# Substitutions in a minibinder against a CoA-binding protein

The target is a CoA-binding protein from a Gemmatimonadales bacterium.

Target sequence: MARWAPVPPDRSRLAEILRSAHRIAVVGLSRKPERPSHGVAAYLQRAGYTIIPVHPVAGVTLGERVHPDLRSAAAGGPIDIVNIFRRSEHVPALLDAMLEVNPALVWMQQGIRHSDVARRLEAAGIAVVMDRCLAVDHQFLGS

Starting binder: NKAAWRTPEGYEAFRREVLAALDRALERNRGDPEAEAYFRRVKRFVIEEMPSPDDLELALEAAQQ

Modelled complex:
Amino acid sequence: MARWAPVPPDRSRLAEILRSAHRIAVVGLSRKPERPSHGVAAYLQRAGYTIIPVHPVAGVTLGERVHPDLRSAAAGGPIDIVNIFRRSEHVPALLDAMLEVNPALVWMQQGIRHSDVARRLEAAGIAVVMDRCLAVDHQFLGS
Amino acid sequence: NKAAWRTPEGYEAFRREVLAALDRALERNRGDPEAEAYFRRVKRFVIEEMPSPDDLELALEAAQQ
Repeated sequence: MARWAPVPPDRSRLAEILRSAHRIAVVGLSRKPERPSHGVAAYLQRAGYTIIPVHPVAGVTLGERVHPDLRSAAAGGPIDIVNIFRRSEHVPALLDAMLEVNPALVWMQQGIRHSDVARRLEAAGIAVVMDRCLAVDHQFLGS
Repeated sequence: NKAAWRTPEGYEAFRREVLAALDRALERNRGDPEAEAYFRRVKRFVIEEMPSPDDLELALEAAQQ
């Protein structure tokens, strides 16, 4: 295979995924309202998605129980989208769980990218977006 | 306290404080596998991921339960 390069999903596929999705796991969701992850998750919740916070420290965020990892988040039902707010060097630790959970889409937020993980997810049929804001793109794709 | 975290030295001092609190939480909960697993998870997070000051505060609060 020639050199791999990231190829974002086309707008039609992305829009279809966003219209049909129900449950979004937000990895690294902050409890602080002023943090970008909190604002993005709050927007998606208002847009009608069930937000499943994932963070090592237990608690409640946006009225939802915080799960320690993706596998725990998936025990309550299918995870359609994984939205990542973890630094790029920590993304590989999520790969096995993401493959097991098998979402339709993995979305790495602004400043977060990992080409090797993206390639492995895409090989498993999982759409990947890197270095973009899901809330912003949802406004343009889900309208 | 958050101002002290703006330097590498202040950040590391706070991170060490949080780790010490987590070690005390582990000792208090010795023999409780569920609590031990939880505090070990939070400790691993603090050691491996260089958390933000906000997340260090959260970890400290958890350790003091």

Structures and outcomes alike are computed, so every verdict rests on a modelled interface and none on an experiment.

## Round 1: p.Tyr38Ser/p.Arg41Ala/p.Glu49Gly/p.Asp54Glu

The result is a large predicted loss against the starting design, with no reliable binding pose. In the starting binder, Tyr38 and Arg41 hydrogen-bond to the backbone of target Ala58 and Pro56, respectively, while Glu49 pairs with target Arg86. Shrinking all three probably outweighs lengthening Asp54, which keeps its charge beside target Arg35.

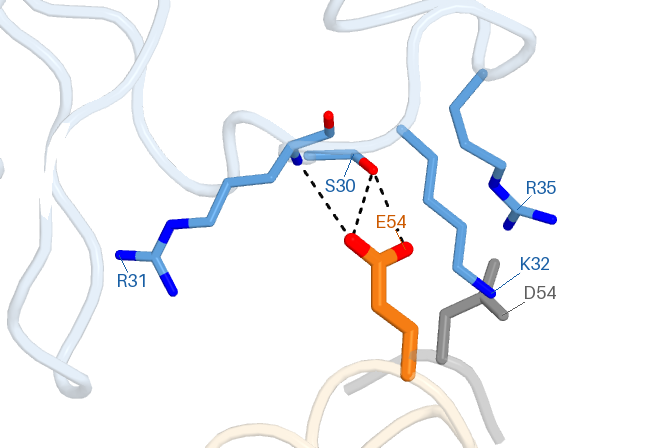
Position 54 with p.Asp54Glu, old side chain gray and new orange, near target Arg31, Lys32 and Arg35 in blue. The close-ups each come from a single predicted structure, whose polar contacts are dashed; some don't hold up in repeat predictions, and the text doesn't count them.

## Round 2: p.Arg41Tyr/p.Phe45Leu/p.Glu49Asp/p.Ala59Gly

Predicted affinity decreases sharply, and the model cannot place the binder with confidence. Leucine offers less surface than binder Phe45, which lies against target His55 and Pro56. Aspartate may be too short to reach target Arg86, and glycine can loosen helix 4. With Arg41 also replaced, no single cause can be assigned.

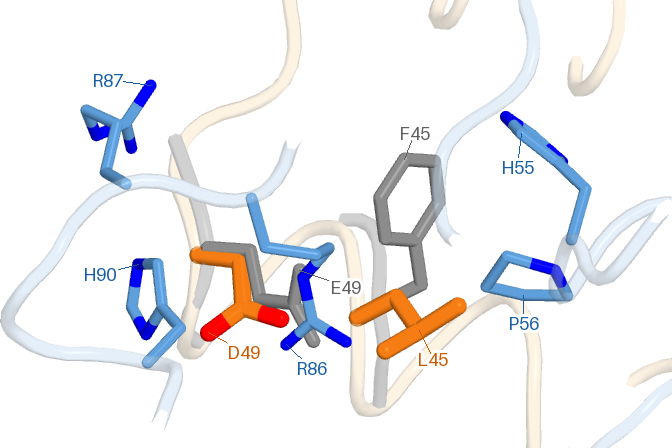
Substitutions p.Glu49Asp and p.Phe45Leu, overlaid on the earlier pose, with target His55, Pro56, Arg86, Arg87 and His90.

## Round 3: p.Arg41Phe/p.Leu58Lys

The predicted effect is strongly negative, leaving the pose uncertain. Phenylalanine cannot donate the hydrogen bond that binder Arg41 gives target Pro56. On helix 4, Leu58 rests against target Arg31 and Val57, where lysine would bring positive charge to a partly greasy, already basic patch.

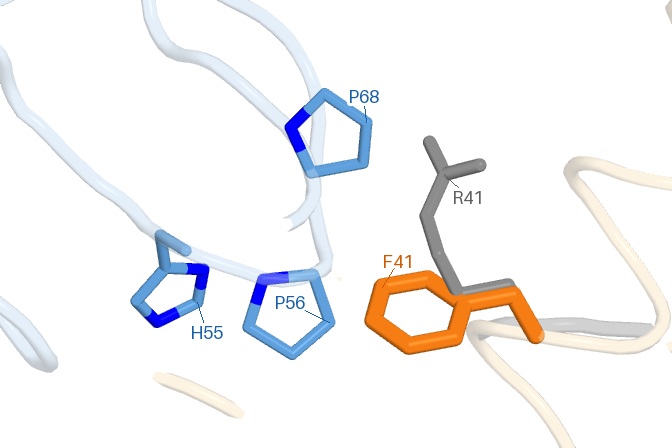
Substitution p.Arg41Phe, overlaid on the earlier pose, with target His55, Pro56 and Pro68.

## Round 4: p.Tyr38Ile/p.Arg41Leu/p.Asp55Tyr/p.Leu58Trp

A large predicted loss follows, without a dependable pose. The new side chains at binder positions 38 and 41 cannot hydrogen-bond to the target backbone. Tyrosine replaces the compact Asp55, which bonds to target His55, and together with tryptophan it may crowd helix 4 off the surface.

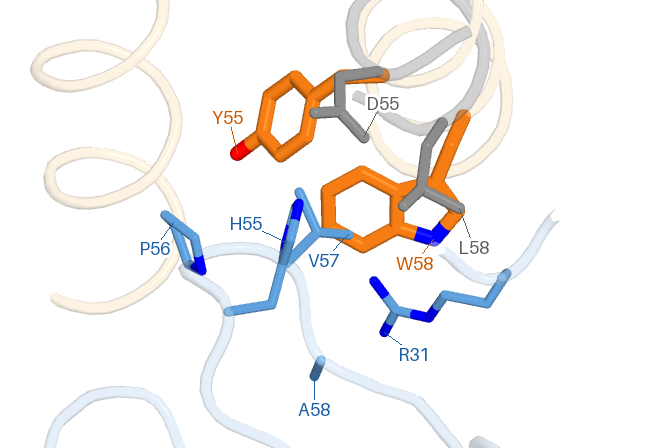
Substitutions p.Leu58Trp and p.Asp55Tyr, overlaid on the earlier pose, with target Arg31, His55 and Val57.

## Round 5: p.Arg40Glu/p.Met50His

This pair gives a predicted gain and becomes the current lead. Binder position 40, on helix 3, has no persistent target contact before or after. Loop position 50 keeps its backbone hydrogen bond to target Arg87. Elsewhere, binder Asp54 gains a salt bridge with target Lys32. A more negative binder may suit this basic surface, but neither substitution is tested alone.

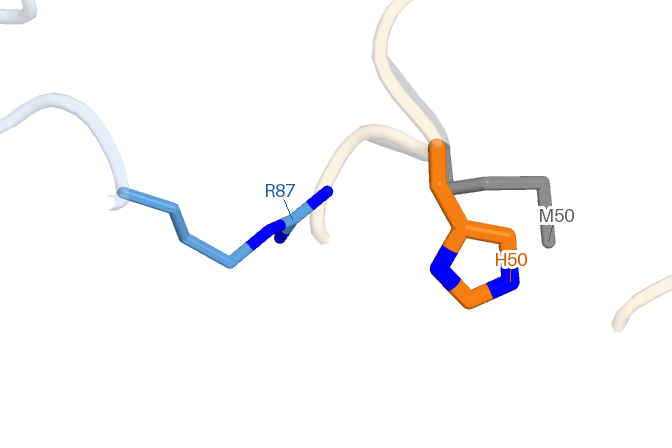
Substitution p.Met50His beside target Arg87.

## Round 6: p.Tyr38Leu/p.Glu49Asn/p.His50Ala/p.Asp54Trp

Against the new lead, predicted affinity decreases steeply and no clear pose emerges. Binder Asp54 bridges target Lys32 and Arg35, and Glu49 bridges target Arg86. Neutral replacements can form none of these ion pairs, and leucine lacks the hydroxyl of Tyr38.

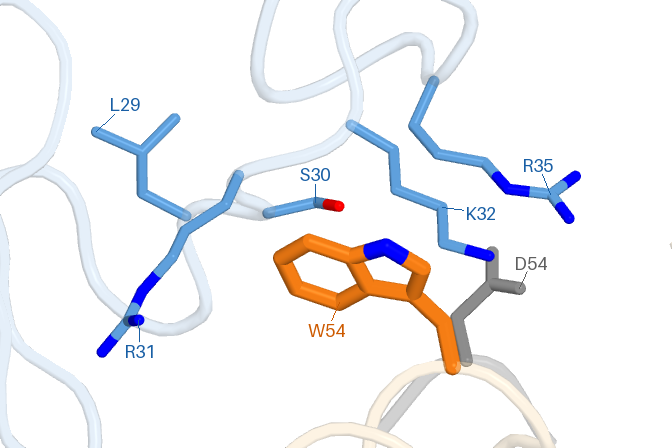
Substitution p.Asp54Trp, overlaid on the earlier pose, with target Arg31, Lys32 and Arg35.

## Round 7: p.Tyr38Met/p.His50Glu

The predicted effect is negative. Binder Tyr38 covers target Val57 and Ala58 and bonds to the latter's backbone, whereas methionine makes no lasting contact. Glu50 keeps the backbone bond and adds a salt bridge to target Arg87. That new ion pair apparently fails to make up for the tyrosine.

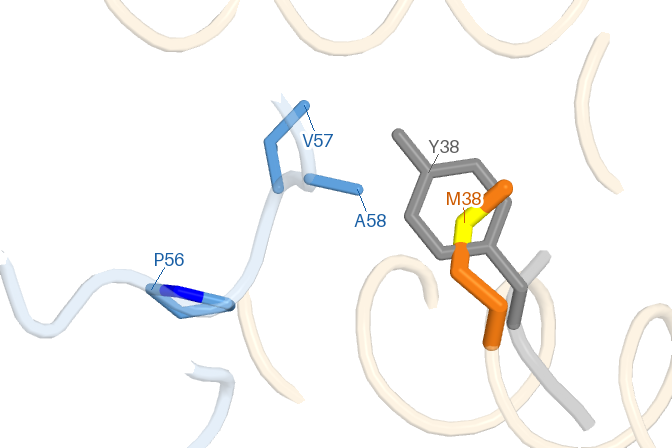
Substitution p.Tyr38Met with target Pro56, Val57 and Ala58.

## Round 8: p.Trp5Tyr/p.Val42Leu/p.Glu49Tyr/p.His50Met

The variant suffers a large predicted loss and has no trustworthy pose. Binder Trp5 makes no regular target contact, and Met50 restores the starting residue. Suspicion therefore falls on losing the charge of Glu49 and on enlarging Val42, which sits against target Val57.

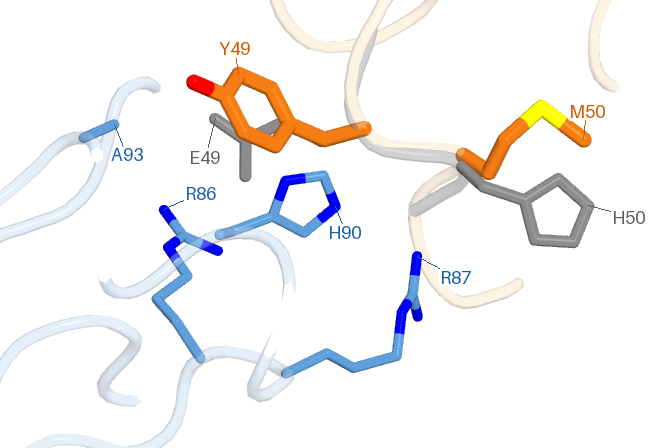
Substitutions p.Glu49Tyr and p.His50Met, overlaid on the earlier pose, with target Arg86, Arg87 and His90.

## Round 9: p.Arg41Tyr/p.Glu48Pro

Predicted affinity decreases markedly, and the binder's placement is unresolved. Tyrosine may be too rigid to follow binder Arg41 across target Pro56 and Pro68. Glu48 only grazes target His90, but proline lacks a backbone amide hydrogen and could distort helix 3 just before Glu49.

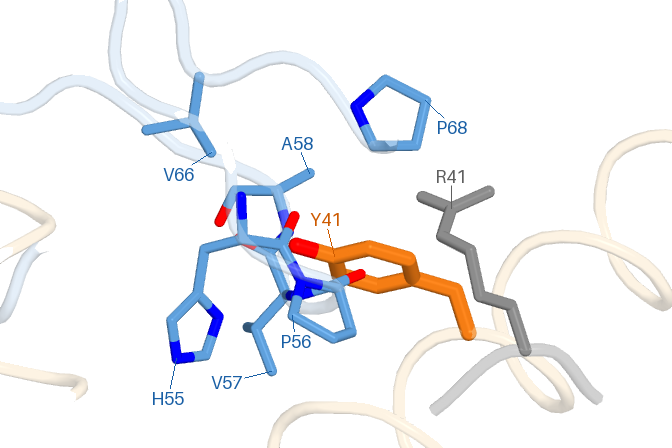
Substitution p.Arg41Tyr, overlaid on the earlier pose, with target Pro56, Val57 and Pro68.

## Round 10: p.Arg41Ser/p.Glu48Gln/p.Asp55Phe/p.Ala62Lys

Here the predicted loss is large, with no convincing pose. Binder Glu48 and Ala62 are peripheral, so the other substitutions are likelier causes. Serine has little of arginine's reach toward the target prolines, and phenylalanine cannot keep Asp55's hydrogen bond to target His55.

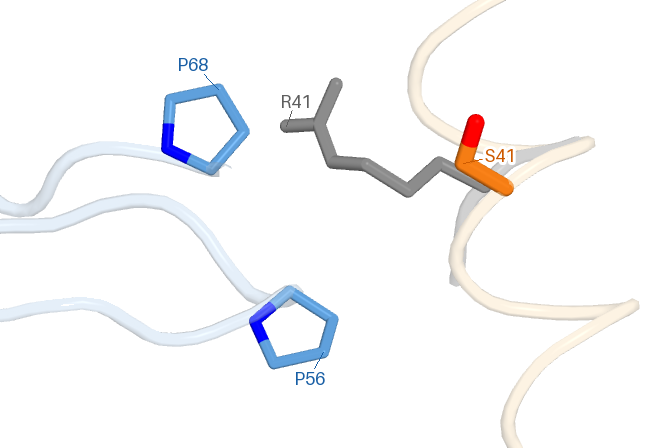
Substitution p.Arg41Ser, overlaid on the earlier pose, with target Pro56 and Pro68.

## Round 11: p.Trp5Arg/p.Arg6Tyr/p.His50Met/p.Ser52Asp

Predicted affinity increases, making this variant the current lead. Tyr6, on binder helix 1, forms a hydrogen bond to target Arg35 where Arg6 had no stable contact. A like-charge approach between binder Lys2 and target Lys32 also disappears. Positions 5 and 52 stay out of steady contact, and Met50 keeps the backbone bond to target Arg87. The new bond and reduced repulsion plausibly help, though credit belongs to the whole set.

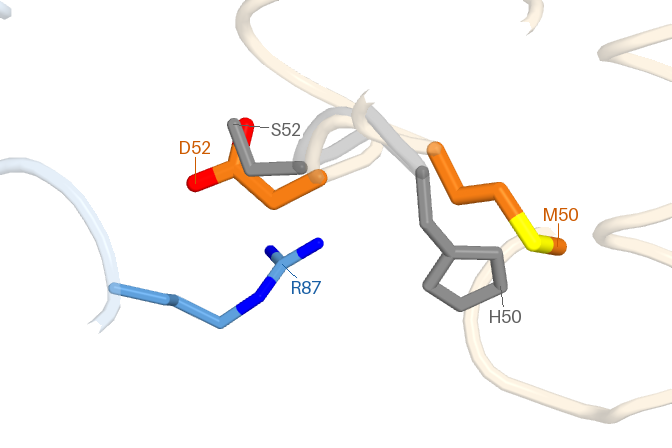
Substitutions p.His50Met and p.Ser52Asp, with target Arg87.

## Round 12: p.Val42Ser/p.Glu49Leu

Relative to the updated lead, the predicted effect is strongly negative and the pose is unreliable. Each substitution reverses a chemical match. Polar serine replaces the binder valine touching target Val57, while hydrophobic leucine replaces the carboxylate facing target Arg86.

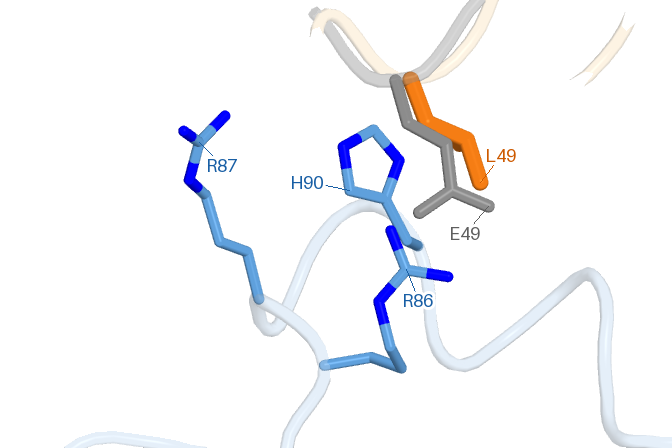
Substitution p.Glu49Leu with target Arg86, Arg87 and His90.

## Round 13: p.Tyr38Ile/p.Val42Trp/p.Asp54Glu/p.Glu57Tyr

These bring a large predicted loss, and the model settles on no pose. Isoleucine gives up binder Tyr38's hydrogen bond, and tryptophan may be too bulky beside target Val57. Binder Asp54 and Glu57 both pair with target Lys32 in the lead, so this variant lengthens one acid and removes the other.

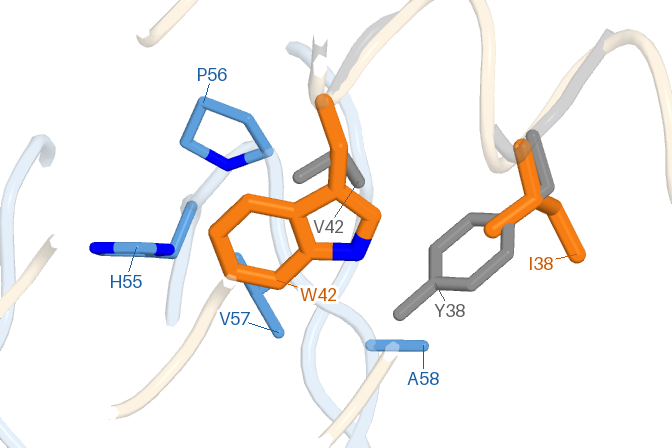
Substitutions p.Val42Trp and p.Tyr38Ile, overlaid on the earlier pose, with target Pro56, Val57 and Ala58.

## Round 14: p.Tyr38Arg/p.Leu58Arg

The outcome is a predicted loss. Binder Arg58 keeps leucine's packing partners and adds hydrogen bonds to target His55 and the backbone of target Leu29. Binder Glu61 also gains a salt bridge with target Arg31. However, Arg58 puts like charge near that same arginine, Arg38 only brushes target Ala58, and binder Arg41 loses its bond to target Pro56. The added contacts seem not to repay these costs.

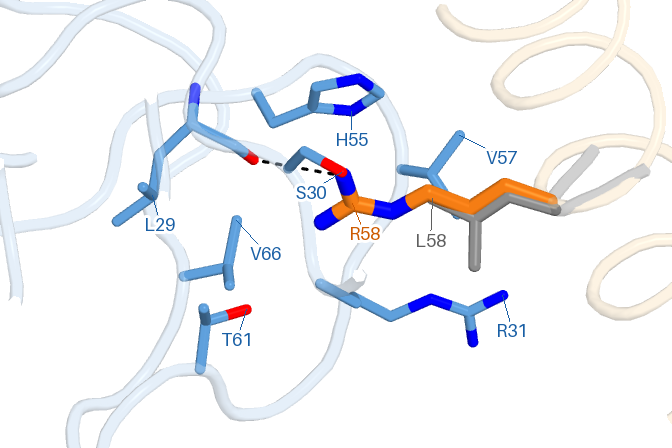
Substitution p.Leu58Arg with target Leu29, Arg31, His55 and Val57.

## Round 15: p.Glu49Arg/p.Ala59Lys

Predicted affinity decreases greatly, with no credible pose. Reversing the charge at binder position 49 would turn attraction to target Arg86 into repulsion. Lysine may add strain by replacing a small residue that lightly touches target Val57.

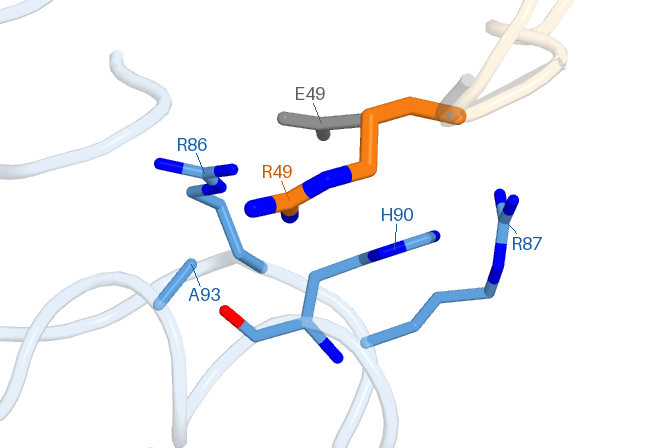
Substitution p.Glu49Arg, overlaid on the earlier pose, with target Arg86, Arg87 and His90.

## Round 16: p.Tyr38Met/p.Arg41Leu

The predicted effect is strongly negative. Binder Met38 again loses the tyrosine's contacts. Leu41 still lies against target Pro56 and Pro68 but cannot bond to the backbone. This suggests that packing at position 41 cannot hold this loop well once both hydrogen bonds are gone.

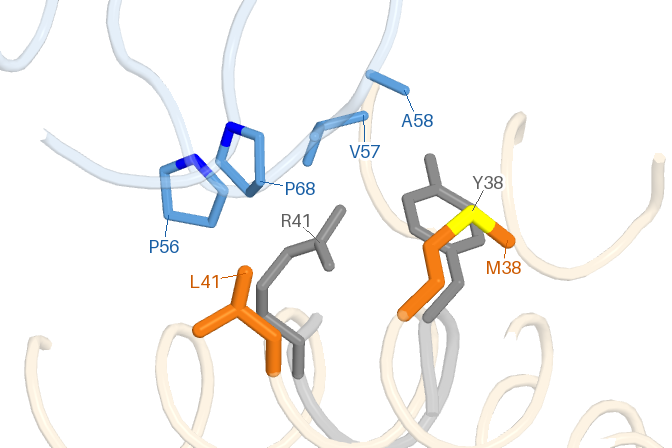
Substitutions p.Arg41Leu and p.Tyr38Met with target Pro56, Val57, Ala58 and Pro68.

## Round 17: p.Phe45Tyr/p.Leu58Tyr

The two tyrosines produce a large predicted loss. Binder Tyr45 retains contact with target His55 and Pro56. Tyr58 stays against target Arg31 but leaves target Val57 for Lys32, bonding to its backbone. Lost hydrophobic packing or an awkwardly buried hydroxyl may contribute, but the contacts do not fully explain a drop this large.

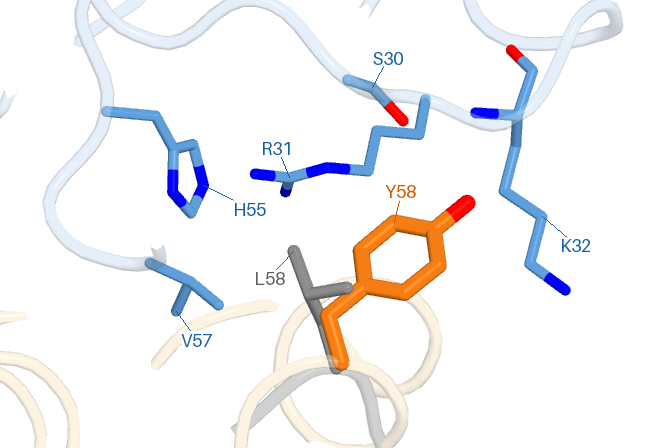
Substitution p.Leu58Tyr with target Arg31, Lys32 and Val57.

## Round 18: p.Glu49Gln/p.Met50Glu/p.Asp55Gln/p.Ala59Ile

Predicted affinity decreases sharply, and the binder adopts a different pose. Its positions 49 and 50 lose their hold on the target's Arg86 and Arg87 loop. Binder Gln55 and Ile59 now touch target Gln139 and Val136, respectively. Neutralizing two interface acids may help release the original site.

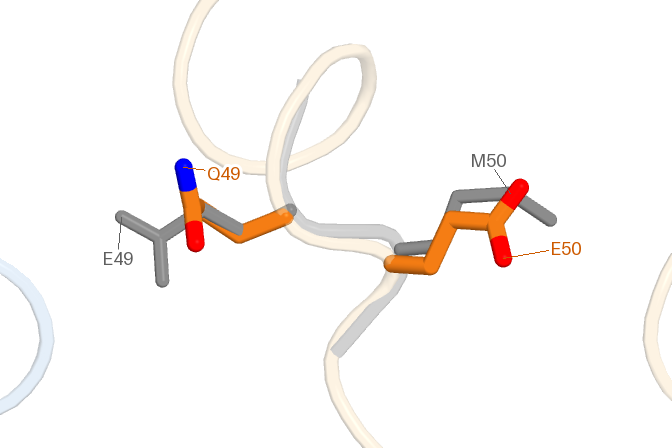
Substitutions p.Glu49Gln and p.Met50Glu, with the earlier binder overlaid on the variant's pose.

## What the target wants

The best design is the lead from round 11, with a confidently modelled interface and a large predicted gain over the start. It carries p.Trp5Arg/p.Arg6Tyr/p.Arg40Glu/p.Ser52Asp, with position 50 back to methionine.

Final binder: NKAARYTPEGYEAFRREVLAALDRALERNRGDPEAEAYFERVKRFVIEEMPDPDDLELALEAAQQ

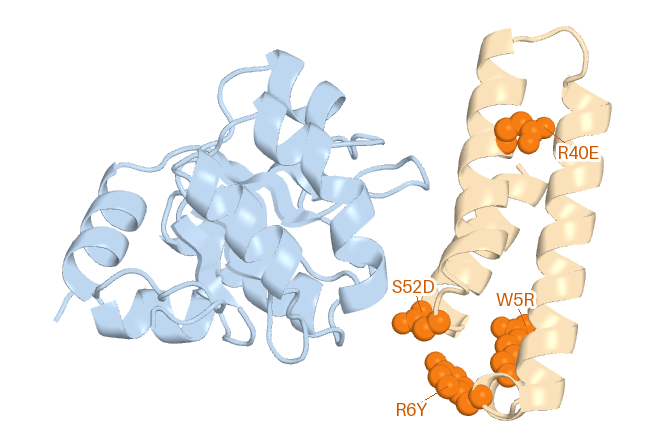
The final complex, with the target pale blue, the binder pale orange and side chains that differ from the start as orange spheres.

Because substitutions come in groups, individual preferences are inferences. Against the target loop from His55 to Ala58, the predictions favor binder Tyr38 and Arg41, which combine packing with hydrogen bonds to the target backbone. They also favor the hydrophobic fit of Val42, Phe45 and Leu58, with Asp55 bonding to target His55.

The target's basic residues call for acids: binder Glu49 at target Arg86, Asp54 at Lys32 and Arg35, and Glu57 at Lys32. Binder position 50 holds target Arg87 through its backbone and accommodates methionine or histidine. Both predicted gains leave the central side chains intact and change the margins, where Tyr6 adds a bond to target Arg35.

The predictions argue against replacing Tyr38 or Arg41, removing or reversing the interface acids, and putting bulkier or positively charged side chains at binder positions 42, 55 and 58.